The target is a sugar phosphate isomerase/epimerase family protein from Saccharolobus.

Target sequence: METHDSLAKKDNLIKLINRLGENVGFVYDPVNIIFAGNSHEEVYPLISKRILQVHVKDFINRDNKREFVEPGKGIVPLEKIIGDLKNDNYGYYISVEW

Starting binder sequence: GVTYRLGPNLVLRIDLDERRLEVRVLIPDRIISAAGKPVHIILRSRVRFADVAEGGEPADSPGARRRARREVARRIRALLAFMQSIADTLTN

Computed backbone of the complex, before any changes:
């Protein structure tokens, strides 16, 4: 059940992305992606050319609840994420939040 | 809210109501823009007065507001330090 739900969620995301017009931009929020059980590595390549804003936030799981923490103190791979944006010549908005 | 333009690429926005203080700072990108195109980087922190209220005081008390200003400033400095650390890592 969980494996099928994971695959269906990713497959549904891919189908949605393909149905959206080429001019649709995304806000990339890695906290939301990771908390839902996906990875940066799975999602970023699907949307990387269409990201218009990135939320740089961090969190830990505490008692099955996300707790926002100082960036660098949580589980979000922020160095990798920012590095990928740099390597892809990202040129829009970044919001760094705590 | 009040917006302070401190330079062409340095803008401070302060939003305050009876429940919280939020600060947004637009800073120059010295990390990601490799081709000379500036990325717009916004440092953002939000502190609710209830989270810093002490001794049974009202959430919007002068003390809670003072502590919120202090905490927001601390968090903004921490965000700037984090971005500087990432810049150092990615340029080495």
């Amino acid at each position: 059940m969980e494996t099928h739900d994971s695959l269906a969620k990713k497959d549904n995301l891919i189908k949605l992305i393909n149905r959206l017009g080429e001019n649709v931009g995304f806000v990339y929020d890695p906290v939301n992606i990771i908390f839902a059980g996906n990875s940066h590595e799975e999602v970023y390549p699907l949307i990387s050319k269409r990201i218009l804003q990135v939320h740089v936030k961090d969190f830990i799981n505490r008692d099955n609840k996300r707790e926002f923490v100082e960036p660098g103190k949580g589980i979000v791979p922020l160095e990798k994420i920012i590095g990928d944006l740099k390597n892809d010549n990202y040129g829009y908005y970044i919001s760094v939040e705590w | 809210g009040v917006t302070y333009r401190l330079g062409p690429n340095l803008v401070l926005r302060i939003d305050l109501d009876e429940r919280r203080l939020e600060v947004r700072v637009l800073i120059p990108d010295r990390i990601i823009s490799a081709a000379g195109k500036p990325v717009h980087i916004i440092l953002r922190s939000r502190v609710r007065f209830a989270d810093v209220a002490e001794g049974g005081e009202p959430a919007d008390s002068p003390g809670a507001r003072r502590r919120a200003r202090r905490e927001v400033a601390r968090r903004i400095r921490a965000l700037l330090a984090f971005m500087q650390s990432i810049a150092d890592t990615l340029t080495n």

All structures and binding effects here are model predictions, and experiments might show something different.

Round 1. What happens with lysine in place of Leu79, glutamine in place of Ile86 and valine in place of Leu90, all on the binder's helix? Leu79 rests against the target's Pro71, Val96, Glu97 and Trp98. Ile86 and Leu90 both touch target Ile82, and Leu90 also reaches Lys86.

Prediction: A large loss, with no reliable bound structure. Putting charged and polar groups against a mostly nonpolar surface is probably costly, but no single mutation can be blamed. The starting design stays.

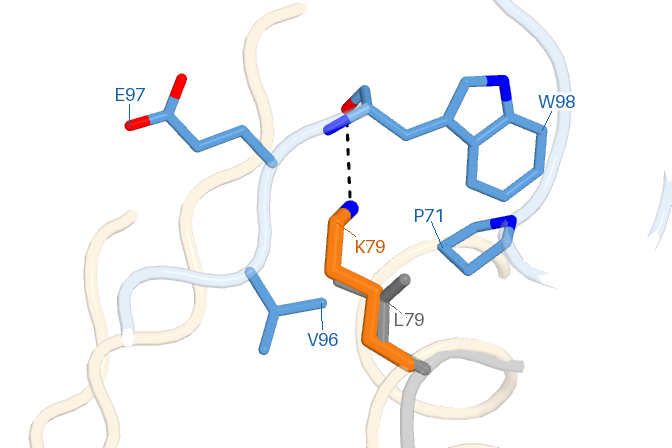
Lysine in place of Leu79 near target Pro71, Val96, Glu97 and Trp98, with the old side chain gray, the new one orange and target residues blue. Here and below, any dashes link polar atoms that lie close in one sampled model; the discussion ignores those that don't recur across predictions.

Round 2. How does phenylalanine in place of Leu79 fare on its own, facing the same four target residues?

Prediction: It underperforms in silico and is dropped. The ring keeps Pro71 and Val96 but loses Glu97 and Trp98. Binder Ile31 and Ile32 gain contacts with a target helix while binder Leu90 loses its own, suggesting that the bulkier side chain shifts the fit.

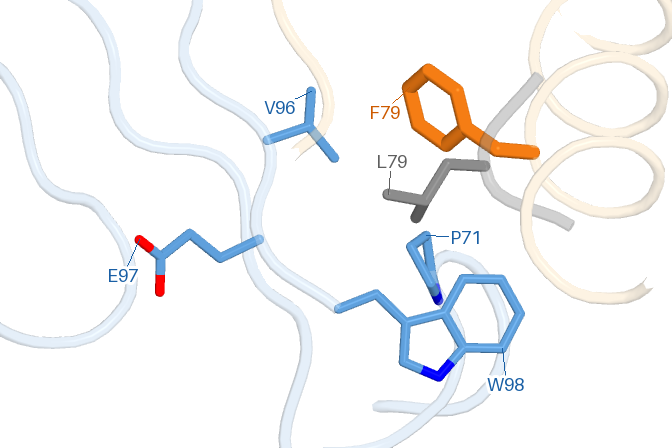
Phenylalanine in place of Leu79, with target Pro71, Val96, Glu97 and Trp98.

Round 3. What about threonine in place of Ala64, a binder helix residue with no consistent target contact?

Prediction: A large gain, making this the best design so far. Thr64 has no lasting contact either. Elsewhere, binder Arg46 gains a backbone hydrogen bond with target Trp98, while binder Leu79 loses touch with that residue. The effect may be indirect, through the binder's shape.

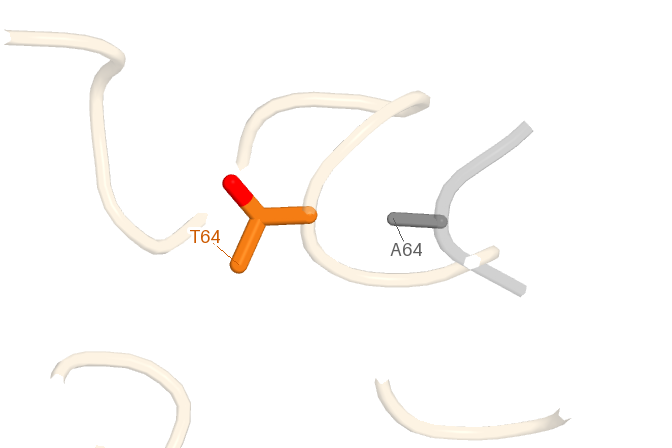
Threonine in place of Ala64, with no target residue near enough to draw.

Round 4. What follows from glutamine in place of Asn92, at the binder's C-terminus? The backbone of Asn92 hydrogen-bonds to target Lys86.

Prediction: The design ranks better, and Gln92 is carried forward with Thr64. Glutamine only grazes Lys86, while binder Lys37 gains a contact with target Gly91. These small changes do not clearly explain the improvement.

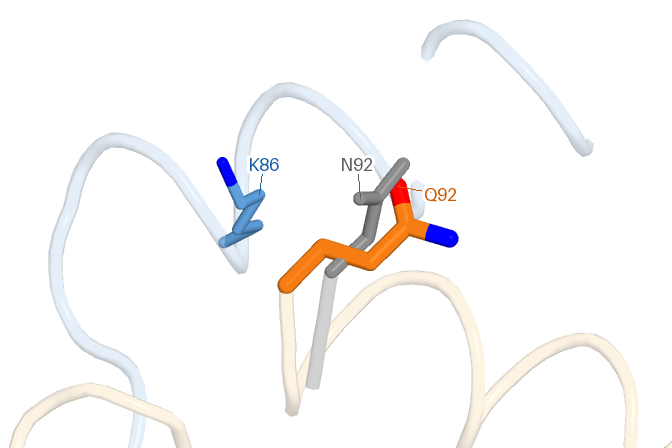
Glutamine in place of Asn92, with target Lys86.

Round 5. How does the binder respond to glutamine in place of Arg44, phenylalanine in place of Arg75 and alanine in place of Ile86? Arg44, on a strand, makes backbone hydrogen bonds with target Val96 and Trp98 and touches Glu97. Arg75 lies against target Trp98, and Ile86 against Ile82 and Ile94.

Prediction: It is far less likely to bind, by the model, which finds no convincing placement for it. Two positive charges and a nonpolar contact go at once, and any of them could matter. None of the three mutations is kept.

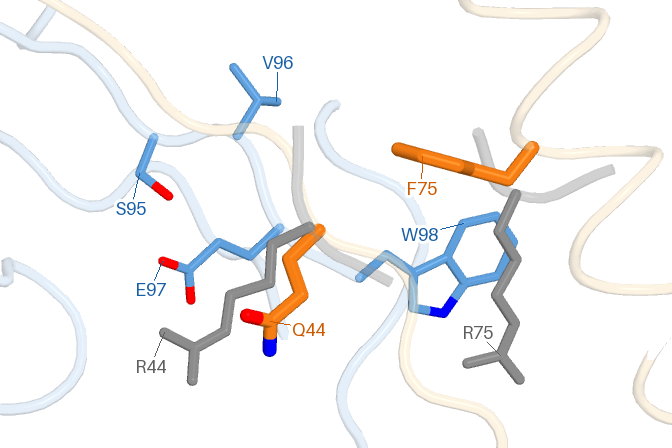
Glutamine in place of Arg44 and phenylalanine in place of Arg75, laid onto the earlier design's pose beside target Ser95, Val96, Glu97 and Trp98.

Round 6. What comes of asparagine in place of Ser33, threonine in place of Pro38 and alanine in place of Leu43, all on binder strands? Ser33 has no regular target contact, Pro38 brushes target Gly91 and Tyr92, and Leu43 sits against Val96.

Prediction: The variant outperforms the best design so far in silico, and all three mutations are adopted. Asn33 hydrogen-bonds to the backbone of target Tyr90, Thr38 still brushes Gly91 and Tyr92, and Ala43 hardly reaches Val96. Binder Arg74 gains a salt bridge with target Glu70 and a contact with Trp98. The new polar bonds may help, though this round cannot divide the credit.

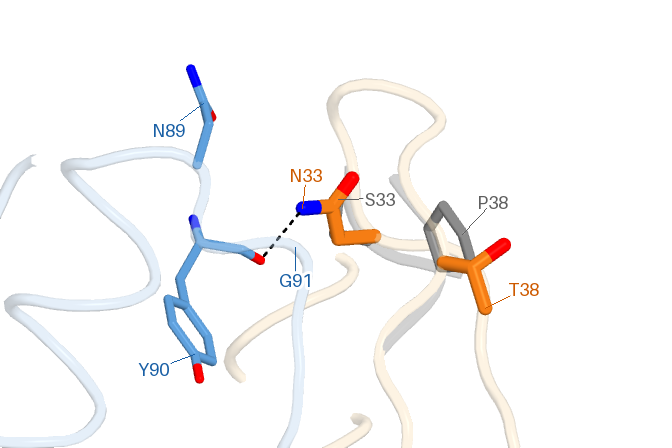
Asparagine in place of Ser33 and threonine in place of Pro38, with target Asn89, Tyr90 and Gly91.

Round 7. What does isoleucine in place of Thr38 do, at a binder position that only skims target Gly91 and Tyr92?

Prediction: It ranks far worse, so threonine stays. Ile38 makes the same faint contacts, but the salt bridge from binder Arg74 to target Glu70 disappears amid other shifts. Both side chains are branched and suit strands, so the hydroxyl or smaller size of threonine may be what counts.

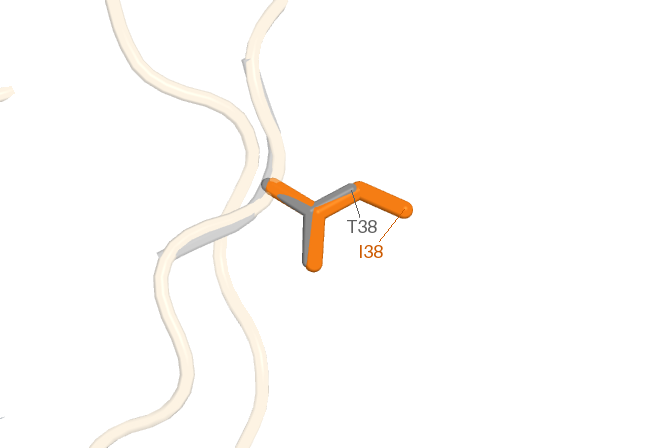
Isoleucine in place of Thr38, with no target residue within drawing range.

Round 8. And tyrosine in place of Ile86, the binder helix residue that meets target Ile82 and Ile94?

Prediction: This is predicted to be very harmful and is set aside. Tyr86 keeps only Ile82, and binder Leu90 loses target Leu85. Given the earlier combinations containing glutamine or alanine here, the spot seems to suit a medium-sized aliphatic side chain.

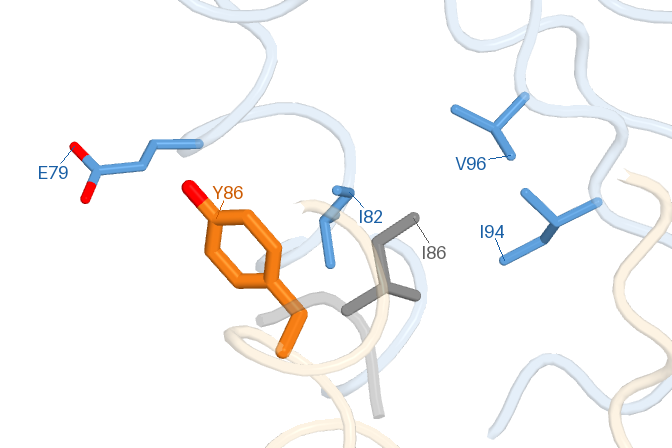
Tyrosine in place of Ile86, with target Glu79, Ile82, Ile94 and Val96.

Round 9. What if the binder has proline in place of Thr38, restoring the starting residue at the light contact with target Gly91 and Tyr92?

Prediction: A large loss, and Thr38 remains. Proline touches the same pair just as lightly, but neighboring binder Lys37 loses its hold on target Asn89 and Gly91. Proline restricts the backbone and, like isoleucine, lacks a hydroxyl. With Asn33 and Ala43 present, threonine appears to matter, perhaps by setting the strand's shape.

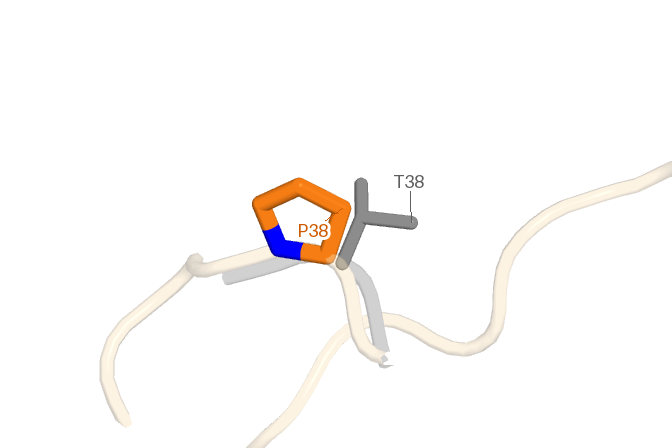
Proline in place of Thr38, with no target residue close enough to show.

Round 10. What is the effect of glycine in place of Ala43, serine in place of Arg75 and arginine in place of Leu90? Binder Ala43 grazes target Val96, Arg75 leans on Trp98, and Leu90 touches Leu85 and Lys86.

Prediction: The variant is much less likely to bind, by the model, and yields no dependable complex, so it is discarded. Glycine may loosen the strand, serine is probably too short to cover Trp98, and arginine brings positive charge near Lys86. Their separate effects are unknown.

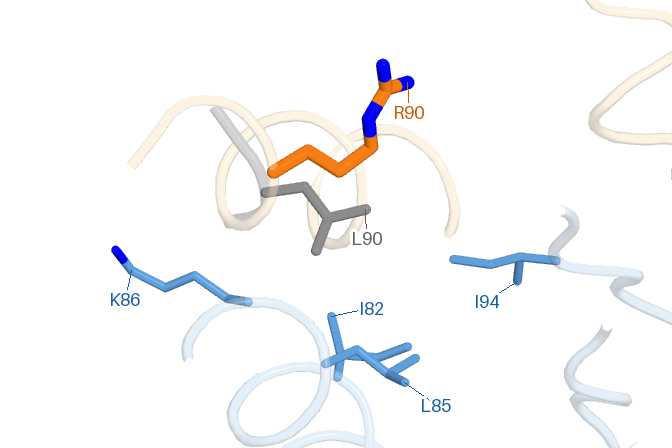
Arginine in place of Leu90, laid onto the earlier design's pose near target Ile82, Leu85, Lys86 and Ile94.

Round 11. How do aspartate in place of Arg75, leucine in place of Ala78 and isoleucine in place of Leu79 work together? All three binder residues touch target Trp98, and Ala78 also meets Glu70.

Prediction: They underperform by a wide margin in silico and are not retained. The new residues keep those contacts, but binder Ser45 loses its hydrogen bond to the Trp98 backbone and binder Arg74 no longer lies against that residue. Crowding could be responsible, as could added negative charge near target Glu70 and Glu97.

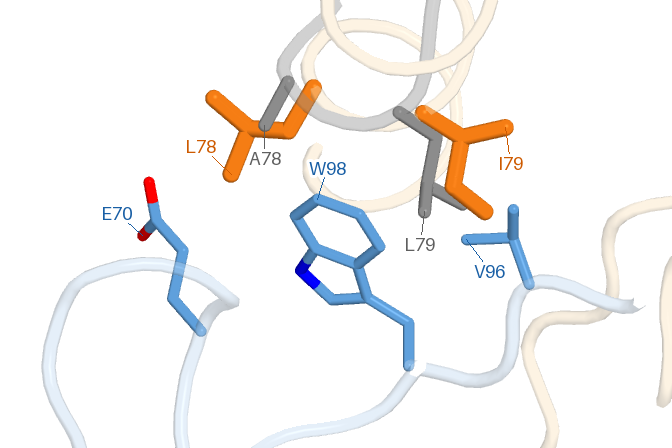
Leucine in place of Ala78 and isoleucine in place of Leu79, with target Glu70, Val96 and Trp98.

Round 12. What does tyrosine in place of Arg75 alone do to the binder's contact with target Trp98?

Prediction: The design ranks much worse, and arginine stays. Tyr75 still touches Trp98, but binder Arg74, Ala78 and Ile86 each lose a contact. Arginine's flexible, positive side chain may suit an indole ring with glutamates nearby, which also fits the combinations containing phenylalanine, serine or aspartate here.

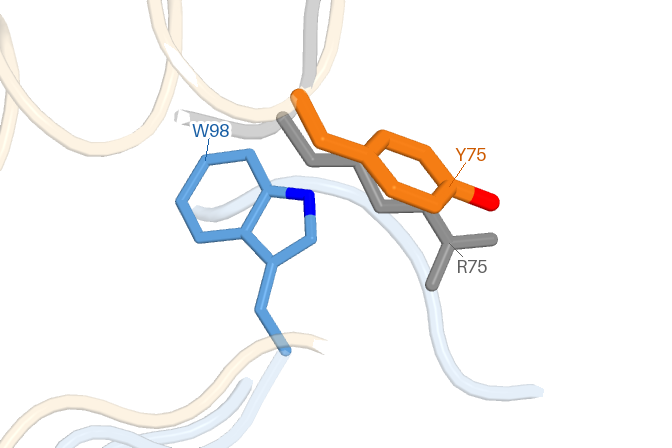
Tyrosine in place of Arg75, with target Trp98.

Round 13. How does glutamine in place of Arg44 do by itself, where the binder's backbone pairs with target Val96 and Trp98?

Prediction: It is predicted to be strongly harmful and is left out. Gln44 preserves the pairing and adds a hydrogen bond to target Ser95, while binder Ile42 loses target Tyr93. The contacts explain little, but losing a positive charge near target Glu97 is a plausible cause.

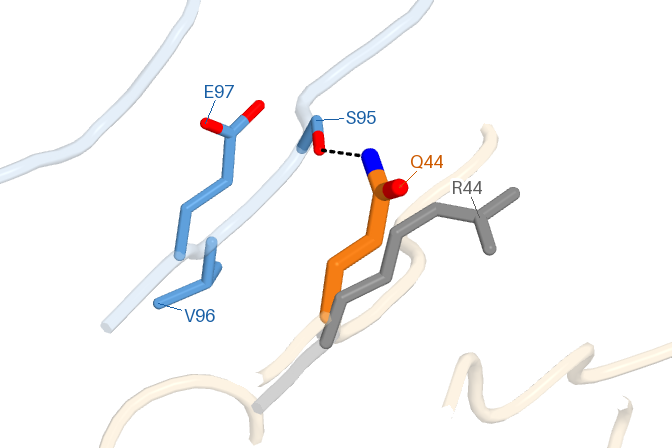
Glutamine in place of Arg44, with target Ser95, Val96 and Glu97.

Round 14. What happens with glutamine in place of Phe82, the binder helix residue nestled among target Val56, Pro71, Leu78 and Val96?

Prediction: A large loss, so Phe82 is kept. Gln82 touches Pro71 and hydrogen-bonds to its backbone but gives up the other three residues, and the salt bridge to target Glu70 goes too. One hydrogen bond seems a poor trade for a ring that fills a hydrophobic pocket.

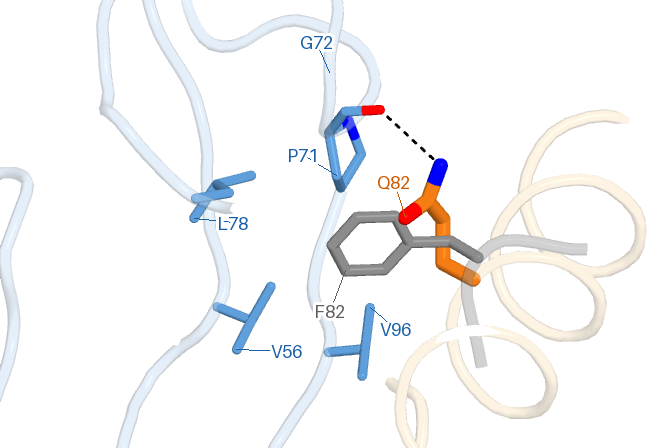
Glutamine in place of Phe82, with target Val56, Pro71, Gly72, Leu78 and Val96.

Round 15. What about valine in place of Leu90 alone, where the end of the binder's helix meets target Leu85 and Lys86?

Prediction: It underperforms badly in silico, and leucine stays. Val90 only brushes target Ile82 and Lys86, and binder Lys37 and Val39 lose contacts with the nearby target loop. Valine is shorter and less suited to helices, so leucine's nonpolar reach is probably useful here.

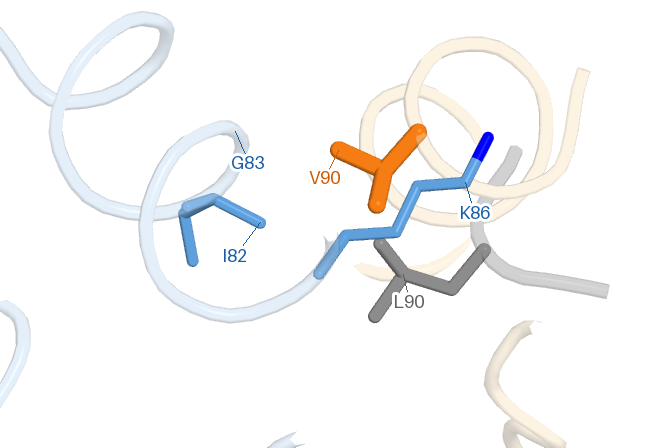
Valine in place of Leu90, with the old binder laid onto the new pose beside target Ile82, Gly83 and Lys86.

Round 16. What results from aspartate in place of Ala35, phenylalanine in place of Arg44 and leucine in place of Phe82? Binder Ala35, in a loop, touches target Asn89, Arg44 pairs with Val96 and Trp98, and Phe82 contacts Val56, Pro71, Leu78 and Val96.

Prediction: The combination ranks far worse and is dropped. Asp35 keeps Asn89, and Phe44 keeps the pairing and touches Glu97. Leu82 reaches only Pro71 and Val96, and the salt bridge to Glu70 is lost. An underfilled pocket and the missing arginine are both plausible causes, though neither is isolated here.

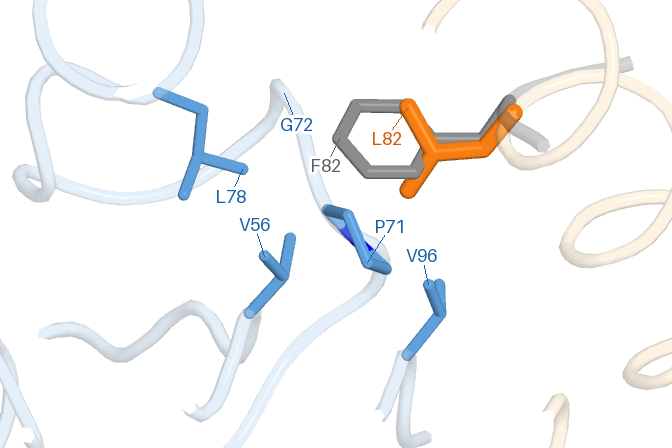
Leucine in place of Phe82, with target Val56, Pro71, Gly72, Leu78 and Val96.

The best design overall comes from round 6 and carries Asn33, Thr38, Ala43, Thr64 and Gln92. It ranks far better than the start, and its interface is predicted with confidence.

Final binder sequence: GVTYRLGPNLVLRIDLDERRLEVRVLIPDRIINAAGKTVHIIARSRVRFADVAEGGEPADSPGTRRRARREVARRIRALLAFMQSIADTLTQ

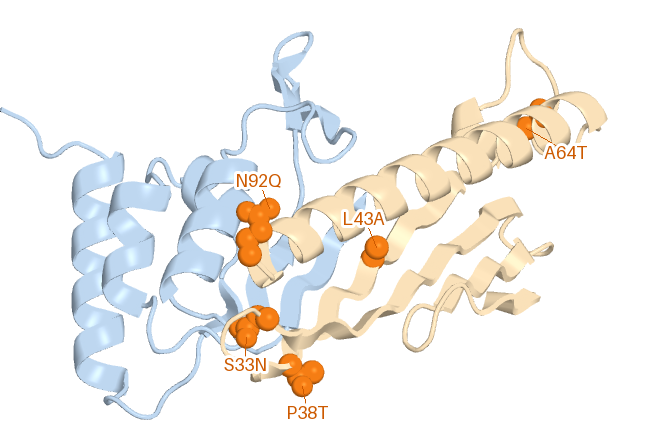
The whole final complex, with the target pale blue, the binder pale orange and side chains that differ from the start as orange spheres.

For this target, the predictions favor a binder strand that pairs with the target's Tyr92 to Trp98 through the backbones of His40, Ile42 and Arg44, flanked by hydrogen bonds from binder Asn33, Lys37 and Ser45. Alongside it they favor a helix with medium to large nonpolar side chains: Phe82 in the pocket formed by target Val56, Pro71, Leu78 and Val96, Ile86 against target Ile82 and Ile94, Leu90 against target Leu85 and Lys86, and Leu79 beside target Trp98. Around the target's Glu70, Glu97 and Trp98, the preferred design has arginines at binder positions 44, 74 and 75.

The predictions also favor threonine at binder positions 38 and 64 and glutamine at 92, despite little or no direct contact. They argue against replacing Arg44 or Arg75, putting aromatic rings at binder positions 79 or 86, shortening Leu90, or exchanging the ring of Phe82 for a polar group, even one that adds a hydrogen bond.